User: The target is the LD-carboxypeptidase N-terminal domain: MAATENLKLELISPSDFVSPEPINNAIKALDALGLDYVVEQGKSGEWWYRKWKSGRAECGINDKNFGRVDHKIQWGAMYGTDSQQSFGAYPFAFSEKPFTMISFNGDGGTPGSHQSYIAAAHSVSTTVAPSFRTIDPYSGTYSELHCGIYVVGTYK

The starting design is a 65-residue minibinder: SPTVRYRLTDLKTKESREIEVPEDEDVVVFAEKVIGGPVLPFADPARDAILLLDPKGTMRRLEEI

The predicted pose of the binder on its target:
Amino acid sequence: MAATENLKLELISPSDFVSPEPINNAIKALDALGLDYVVEQGKSGEWWYRKWKSGRAECGINDKNFGRVDHKIQWGAMYGTDSQQSFGAYPFAFSEKPFTMISFNGDGGTPGSHQSYIAAAHSVSTTVAPSFRTIDPYSGTYSELHCGIYVVGTYK
Amino acid sequence: SPTVRYRLTDLKTKESREIEVPEDEDVVVFAEKVIGGPVLPFADPARDAILLLDPKGTMRRLEEI
């Protein structure tokens, strides 16, 4: 019986009888690989999301404009935002606290004039993204604070 | 809506208190209200807890109980 090069899936030849068995064997072999795949994806508000057959789930916001934000509270040689920032609720509840990463993307009003770092807890909620502050070596005001978030965990 | 119980500990003095944070509220924002000032949050690398640094250099730990 001929087979595909990589996954060794059974191939049907032109001389095969009209029989479901070789086709069903190939279908069962594909199913038995246990390949994970996306079962639901889309957007919900600002969030993109994907849910996988395995129970893995991802969501994120590639770039959010938090608007005008001051960096004026001093921590040593650094200046932080006057309040915590938040991306808010996830588009679905995770079954366990997910992993989160938050990125500083820039100041949209004065590109290249500000640099910040993220101060955020690791995930503490199955439903809401952790709040964060940005911290900058220079005191000032961002006209447009831009940050992104990536979240991965399980939904079932 | 139910609350989640946390222990907030000053890491220098070792004094602690228990707080109840609504499940729908950000725990760090709530902790700022309890402390009465701003904090920088960090993940505690050694345990499932949050480190909170105030502008004067006081570090606290917030952990679910």

How does it sit?

Model: The binder's third strand lays L40 against target W75, A119, R133 and I135, with P41 and A43 following along the target's A119–H122 stretch. Its fourth strand hydrogen-bonds to target W75, and its first helix meets target Q84 and R133. All structures and outcomes here come from computer prediction, not experiment.

User: Is the P41→V variant predicted to be the better binder?

Model: No, it is predicted worse. The binder's proline rests against target A119, A120 and A121 and shares a backbone hydrogen bond with A120. Valine loses that bond and the A119 contact, perhaps because proline's ring holds the backbone in a suitable shape.

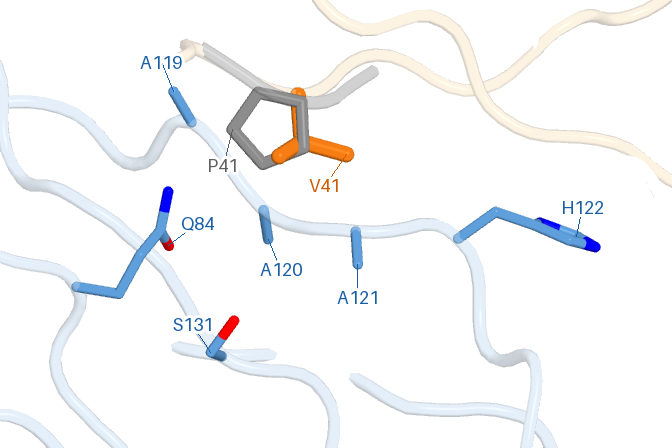
P41→V near target A119, A120 and A121, with the old side chain gray, the new one orange and target residues blue. Only one of the repeated predictions is pictured each time, with dashes for its possible hydrogen bonds; the description keeps to bonds found in a majority of the models.

User: Does P41→F weaken or strengthen binding?

Model: It weakens predicted binding. The binder no longer settles into a reliable position. Phenylalanine may be too bulky for the place proline occupies against the target's alanines.

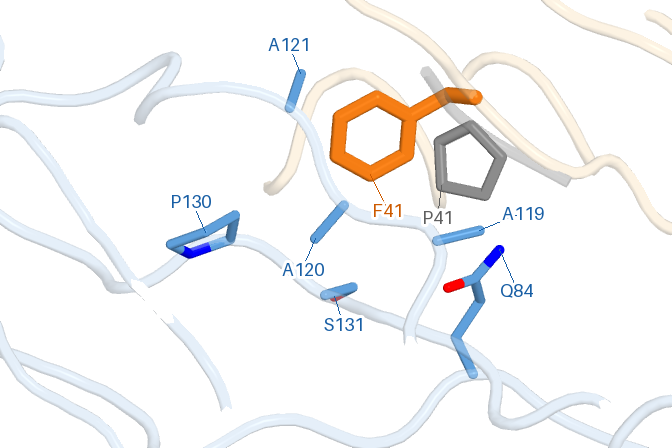
P41→F beside target A119, A120 and A121.

User: Judge L53→M, in the fourth strand: does binding drop?

Model: No, it is predicted to hold steady, and the parent, the best design so far, stays unchanged. Methionine gives up leucine's packing against target W75 but keeps the backbone hydrogen bond to it, suggesting that leucine's packing adds little.

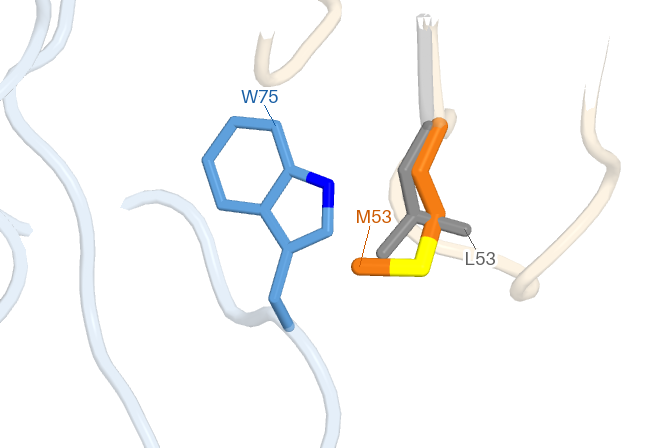
L53→M beside target W75.

User: Does L40→N compromise binding relative to the parent?

Model: Yes, the prediction is worse. Leucine covers target W75, A119, R133 and I135, whereas with asparagine the binder's placement is uncertain. A short, polar amide is probably a poor match for this largely hydrophobic patch.

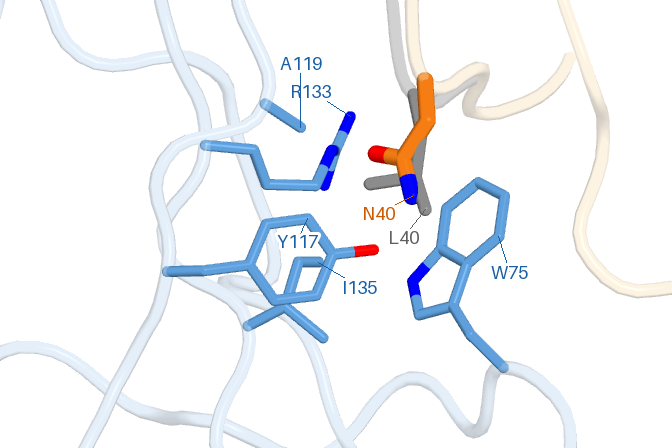
L40→N among target W75, A119, R133 and I135.

User: I'm tempted to drop L40→I. Would that mean missing a better binder?

Model: No, predicted binding declines. Isoleucine still meets target W75, A119 and R133 but misses I135, and binder P41 loses its backbone bond to target A120. Isoleucine is leucine's isomer, branched closer to the backbone, so shape seems to matter as well as hydrophobicity.

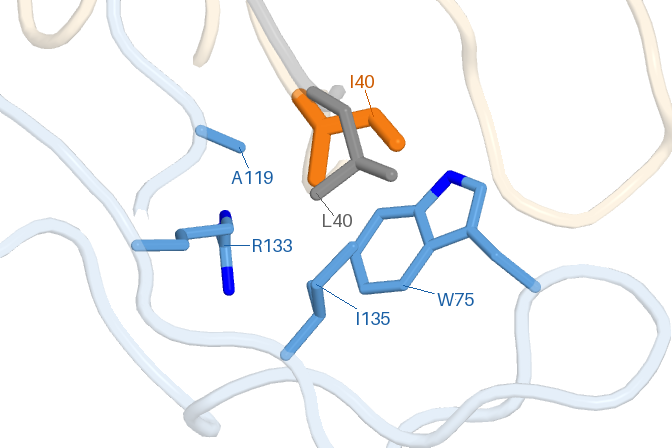
L40→I among target W75, A119, R133 and I135.

User: Does the E32→R variant retain less affinity than the parent?

Model: Yes, it is expected to retain less. This glutamate in the binder's first helix hydrogen-bonds to target Q84, lies against it and forms a salt bridge with target R133. Arginine instead puts a positive charge near R133, where repulsion is likely. The backbone bonds from binder V39 to target Q84 and binder P41 to target A120 also disappear.

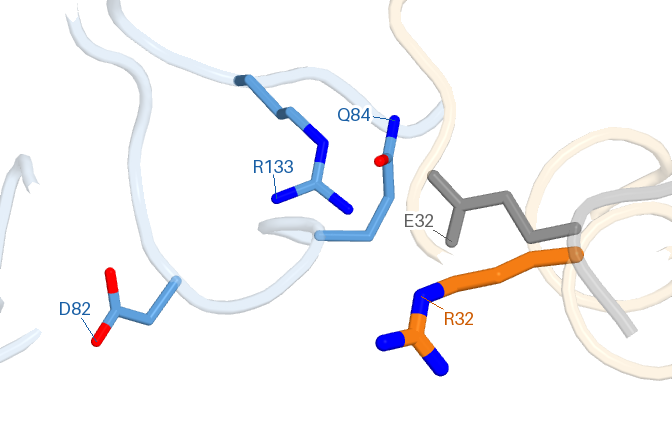
E32→R near target Q84 and R133.

User: Is P41→Y predicted to bind better?

Model: No, predicted worse. As with phenylalanine, proline's fit against target A119–A121 gives way to an uncertain arrangement. Tyrosine's hydroxyl does not appear to compensate for a large ring here.

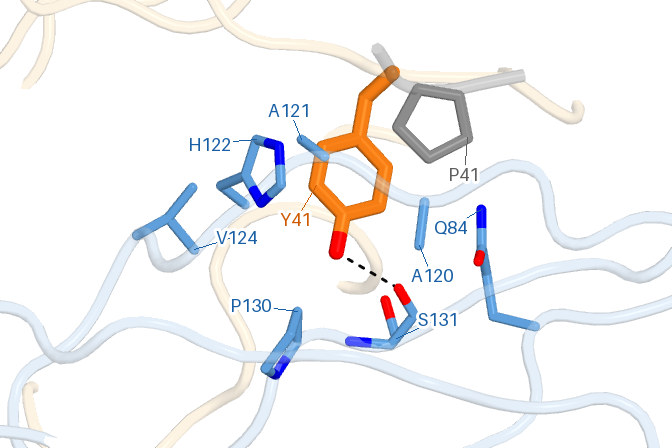
P41→Y near target A120, A121 and H122.

User: Does E64→H strengthen binding or weaken it?

Model: Neither; predicted binding is steady, so the parent keeps E64. That glutamate, in the binder's fifth strand, forms a salt bridge with target K97, while histidine makes no lasting contact. This charge pair seems dispensable.

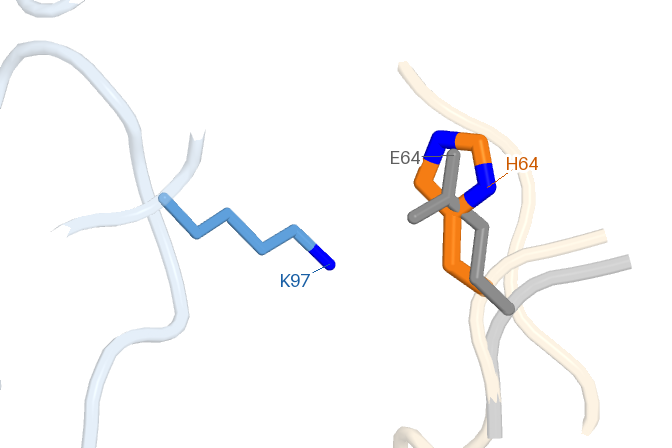
E64→H near target K97.

User: What about L40→V: does binding fall?

Model: Yes, it is predicted to fall, and the binder's docking becomes unreliable. Valine is hydrophobic but shorter than leucine and branched like isoleucine, so it probably cannot span the patch from target W75 to I135.

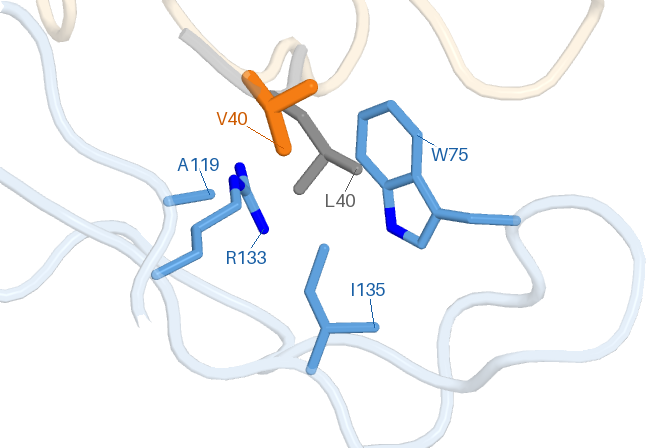
L40→V among target W75, A119, R133 and I135.

User: Does L53→Y compromise binding?

Model: No, it is a predicted improvement, and this variant becomes the parent. Like leucine, tyrosine lies against target W75 and keeps the backbone hydrogen bond to it, so the contacts alone don't explain the gain. An aromatic ring may simply fit the tryptophan better than leucine or methionine does.

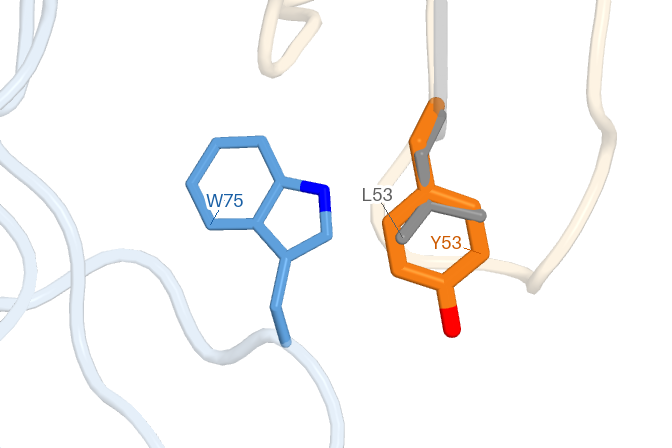
L53→Y beside target W75.

User: Would I miss a better binder by skipping E32→M?

Model: No, predicted binding declines sharply. Methionine still touches target Q84 but loses glutamate's hydrogen bond to it and the salt bridge with target R133. Binder V28 also loses its contact with Q84, binder V39 its backbone bond to Q84, and binder D48 its salt bridge with target K97. A similar length apparently cannot replace the carboxylate.

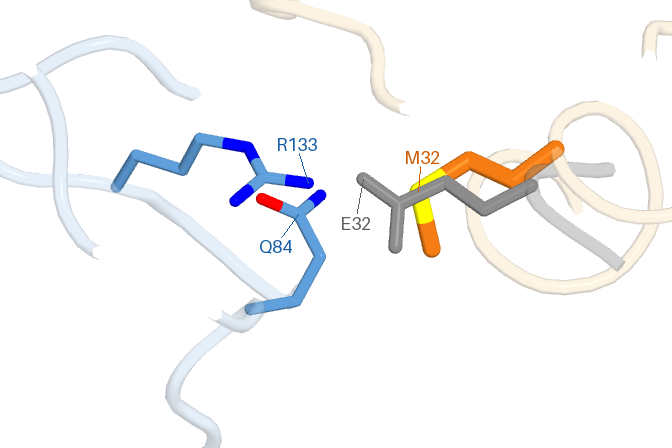
E32→M near target Q84 and R133.

User: Does A49→R leave less affinity than the parent has?

Model: Yes, less is predicted. This alanine, in a binder loop, only grazes target H122. Arginine finds no stable partner, and neighbouring binder D48 loses its salt bridge with target K97. The new positive charge may disturb the loop, though the cause is unclear, since losing binder E64's bridge to that lysine was tolerated.

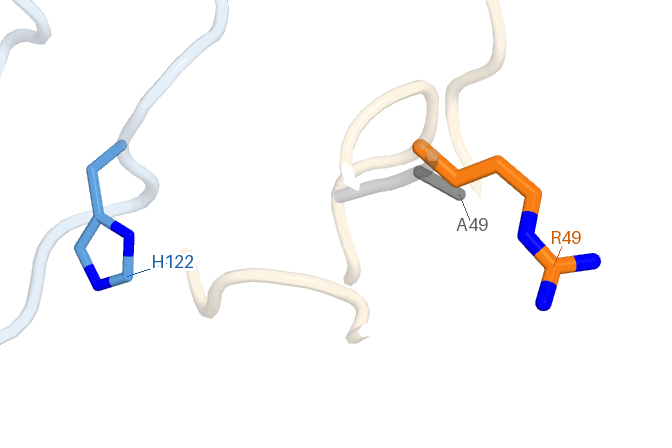
A49→R near target H122.

User: Is A43→S predicted to be the better binder?

Model: Yes, predicted better, and it joins Y53 in the parent. Alanine, in the binder's third strand, merely rests against target H122. Serine keeps that contact and adds hydrogen bonds to the histidine's backbone and side chain. The likely benefit is a hydroxyl that reaches polar partners with little added bulk.

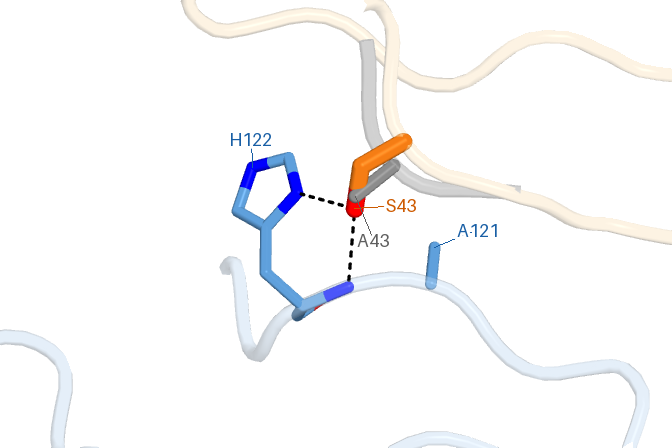
A43→S beside target A121 and H122.

User: On this parent, does P41→F weaken or strengthen binding?

Model: It greatly weakens predicted binding. Proline here lies against target A119 and A120, with its backbone bond to A120, while phenylalanine again leaves the binder's position in doubt. The improvements elsewhere do not seem to make room for it.

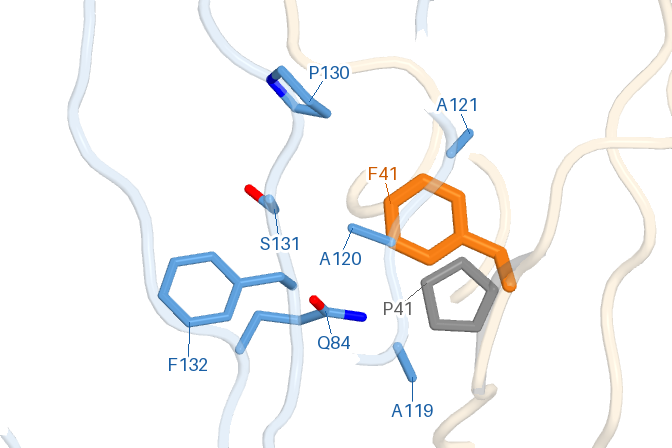
P41→F near target A119, A120 and A121.

User: Judge D26→A: does binding drop?

Model: No, it is predicted to climb, and the parent takes on this mutation too. The aspartate, in a binder loop, hydrogen-bonds to the backbone and side chain of target S131, whereas alanine just brushes target V128, A129 and S131. Binder E23 gains a backbone hydrogen bond to target T127, and binder L40 loses contact with target A119. Possibly the aspartate's bonds did not repay the cost of stripping water from its charge, or the smaller residue lets the loop settle differently.

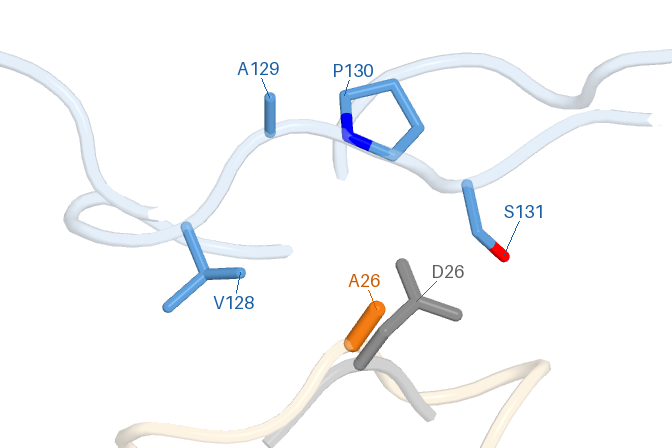
D26→A beside target V128, A129 and S131.

User: Does E32→A compromise binding relative to that parent?

Model: Yes, severely, according to the prediction. Alanine retains none of glutamate's contacts with target Q84 and R133. Binder L40 regains target A119, but binder S43 loses its packing and side-chain hydrogen bond with target H122, and binder D54 its backbone bond to target W75. Such scattered losses suggest that the glutamate helps position the whole binder.

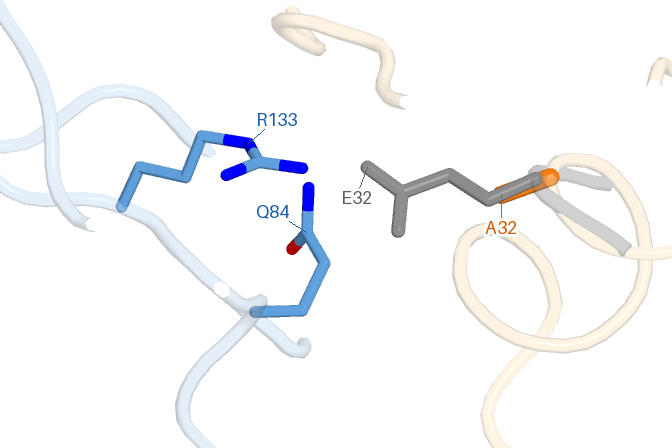
E32→A near target Q84 and R133.

User: Which design comes out best?

Model: The one carrying L53→Y, A43→S and D26→A, which has a confidently modelled interface and is predicted to bind far better than the start: SPTVRYRLTDLKTKESREIEVPEDEAVVVFAEKVIGGPVLPFSDPARDAILLYDPKGTMRRLEEI

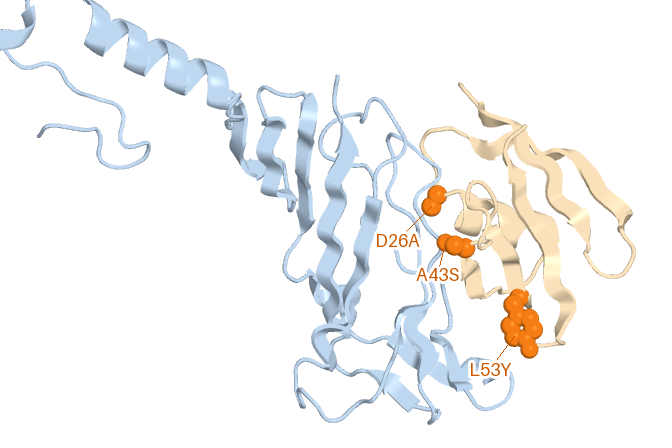
The whole final complex, with the target pale blue, the binder pale orange and the side chains of A26, S43 and Y53 as orange spheres.

User: What does this target want from a binder?

Model: The predictions favor a core of E32, L40 and P41 on the binder. Position 32 calls for a carboxylate facing target Q84 and R133; neutral or positive replacements fare worse. Position 40 calls for leucine's shape against target W75, R133 and I135, rather than asparagine, isoleucine or valine. Position 41 suits compact, rigid proline against target A119 and A120, not valine or a large aromatic ring.

Around that core, they favor tyrosine at binder position 53 against target W75, a small hydroxyl at 43 for target H122, and alanine over aspartate at 26, near target S131. The salt bridge from binder E64 to target K97 looks optional, while arginine at binder position 49 is best avoided.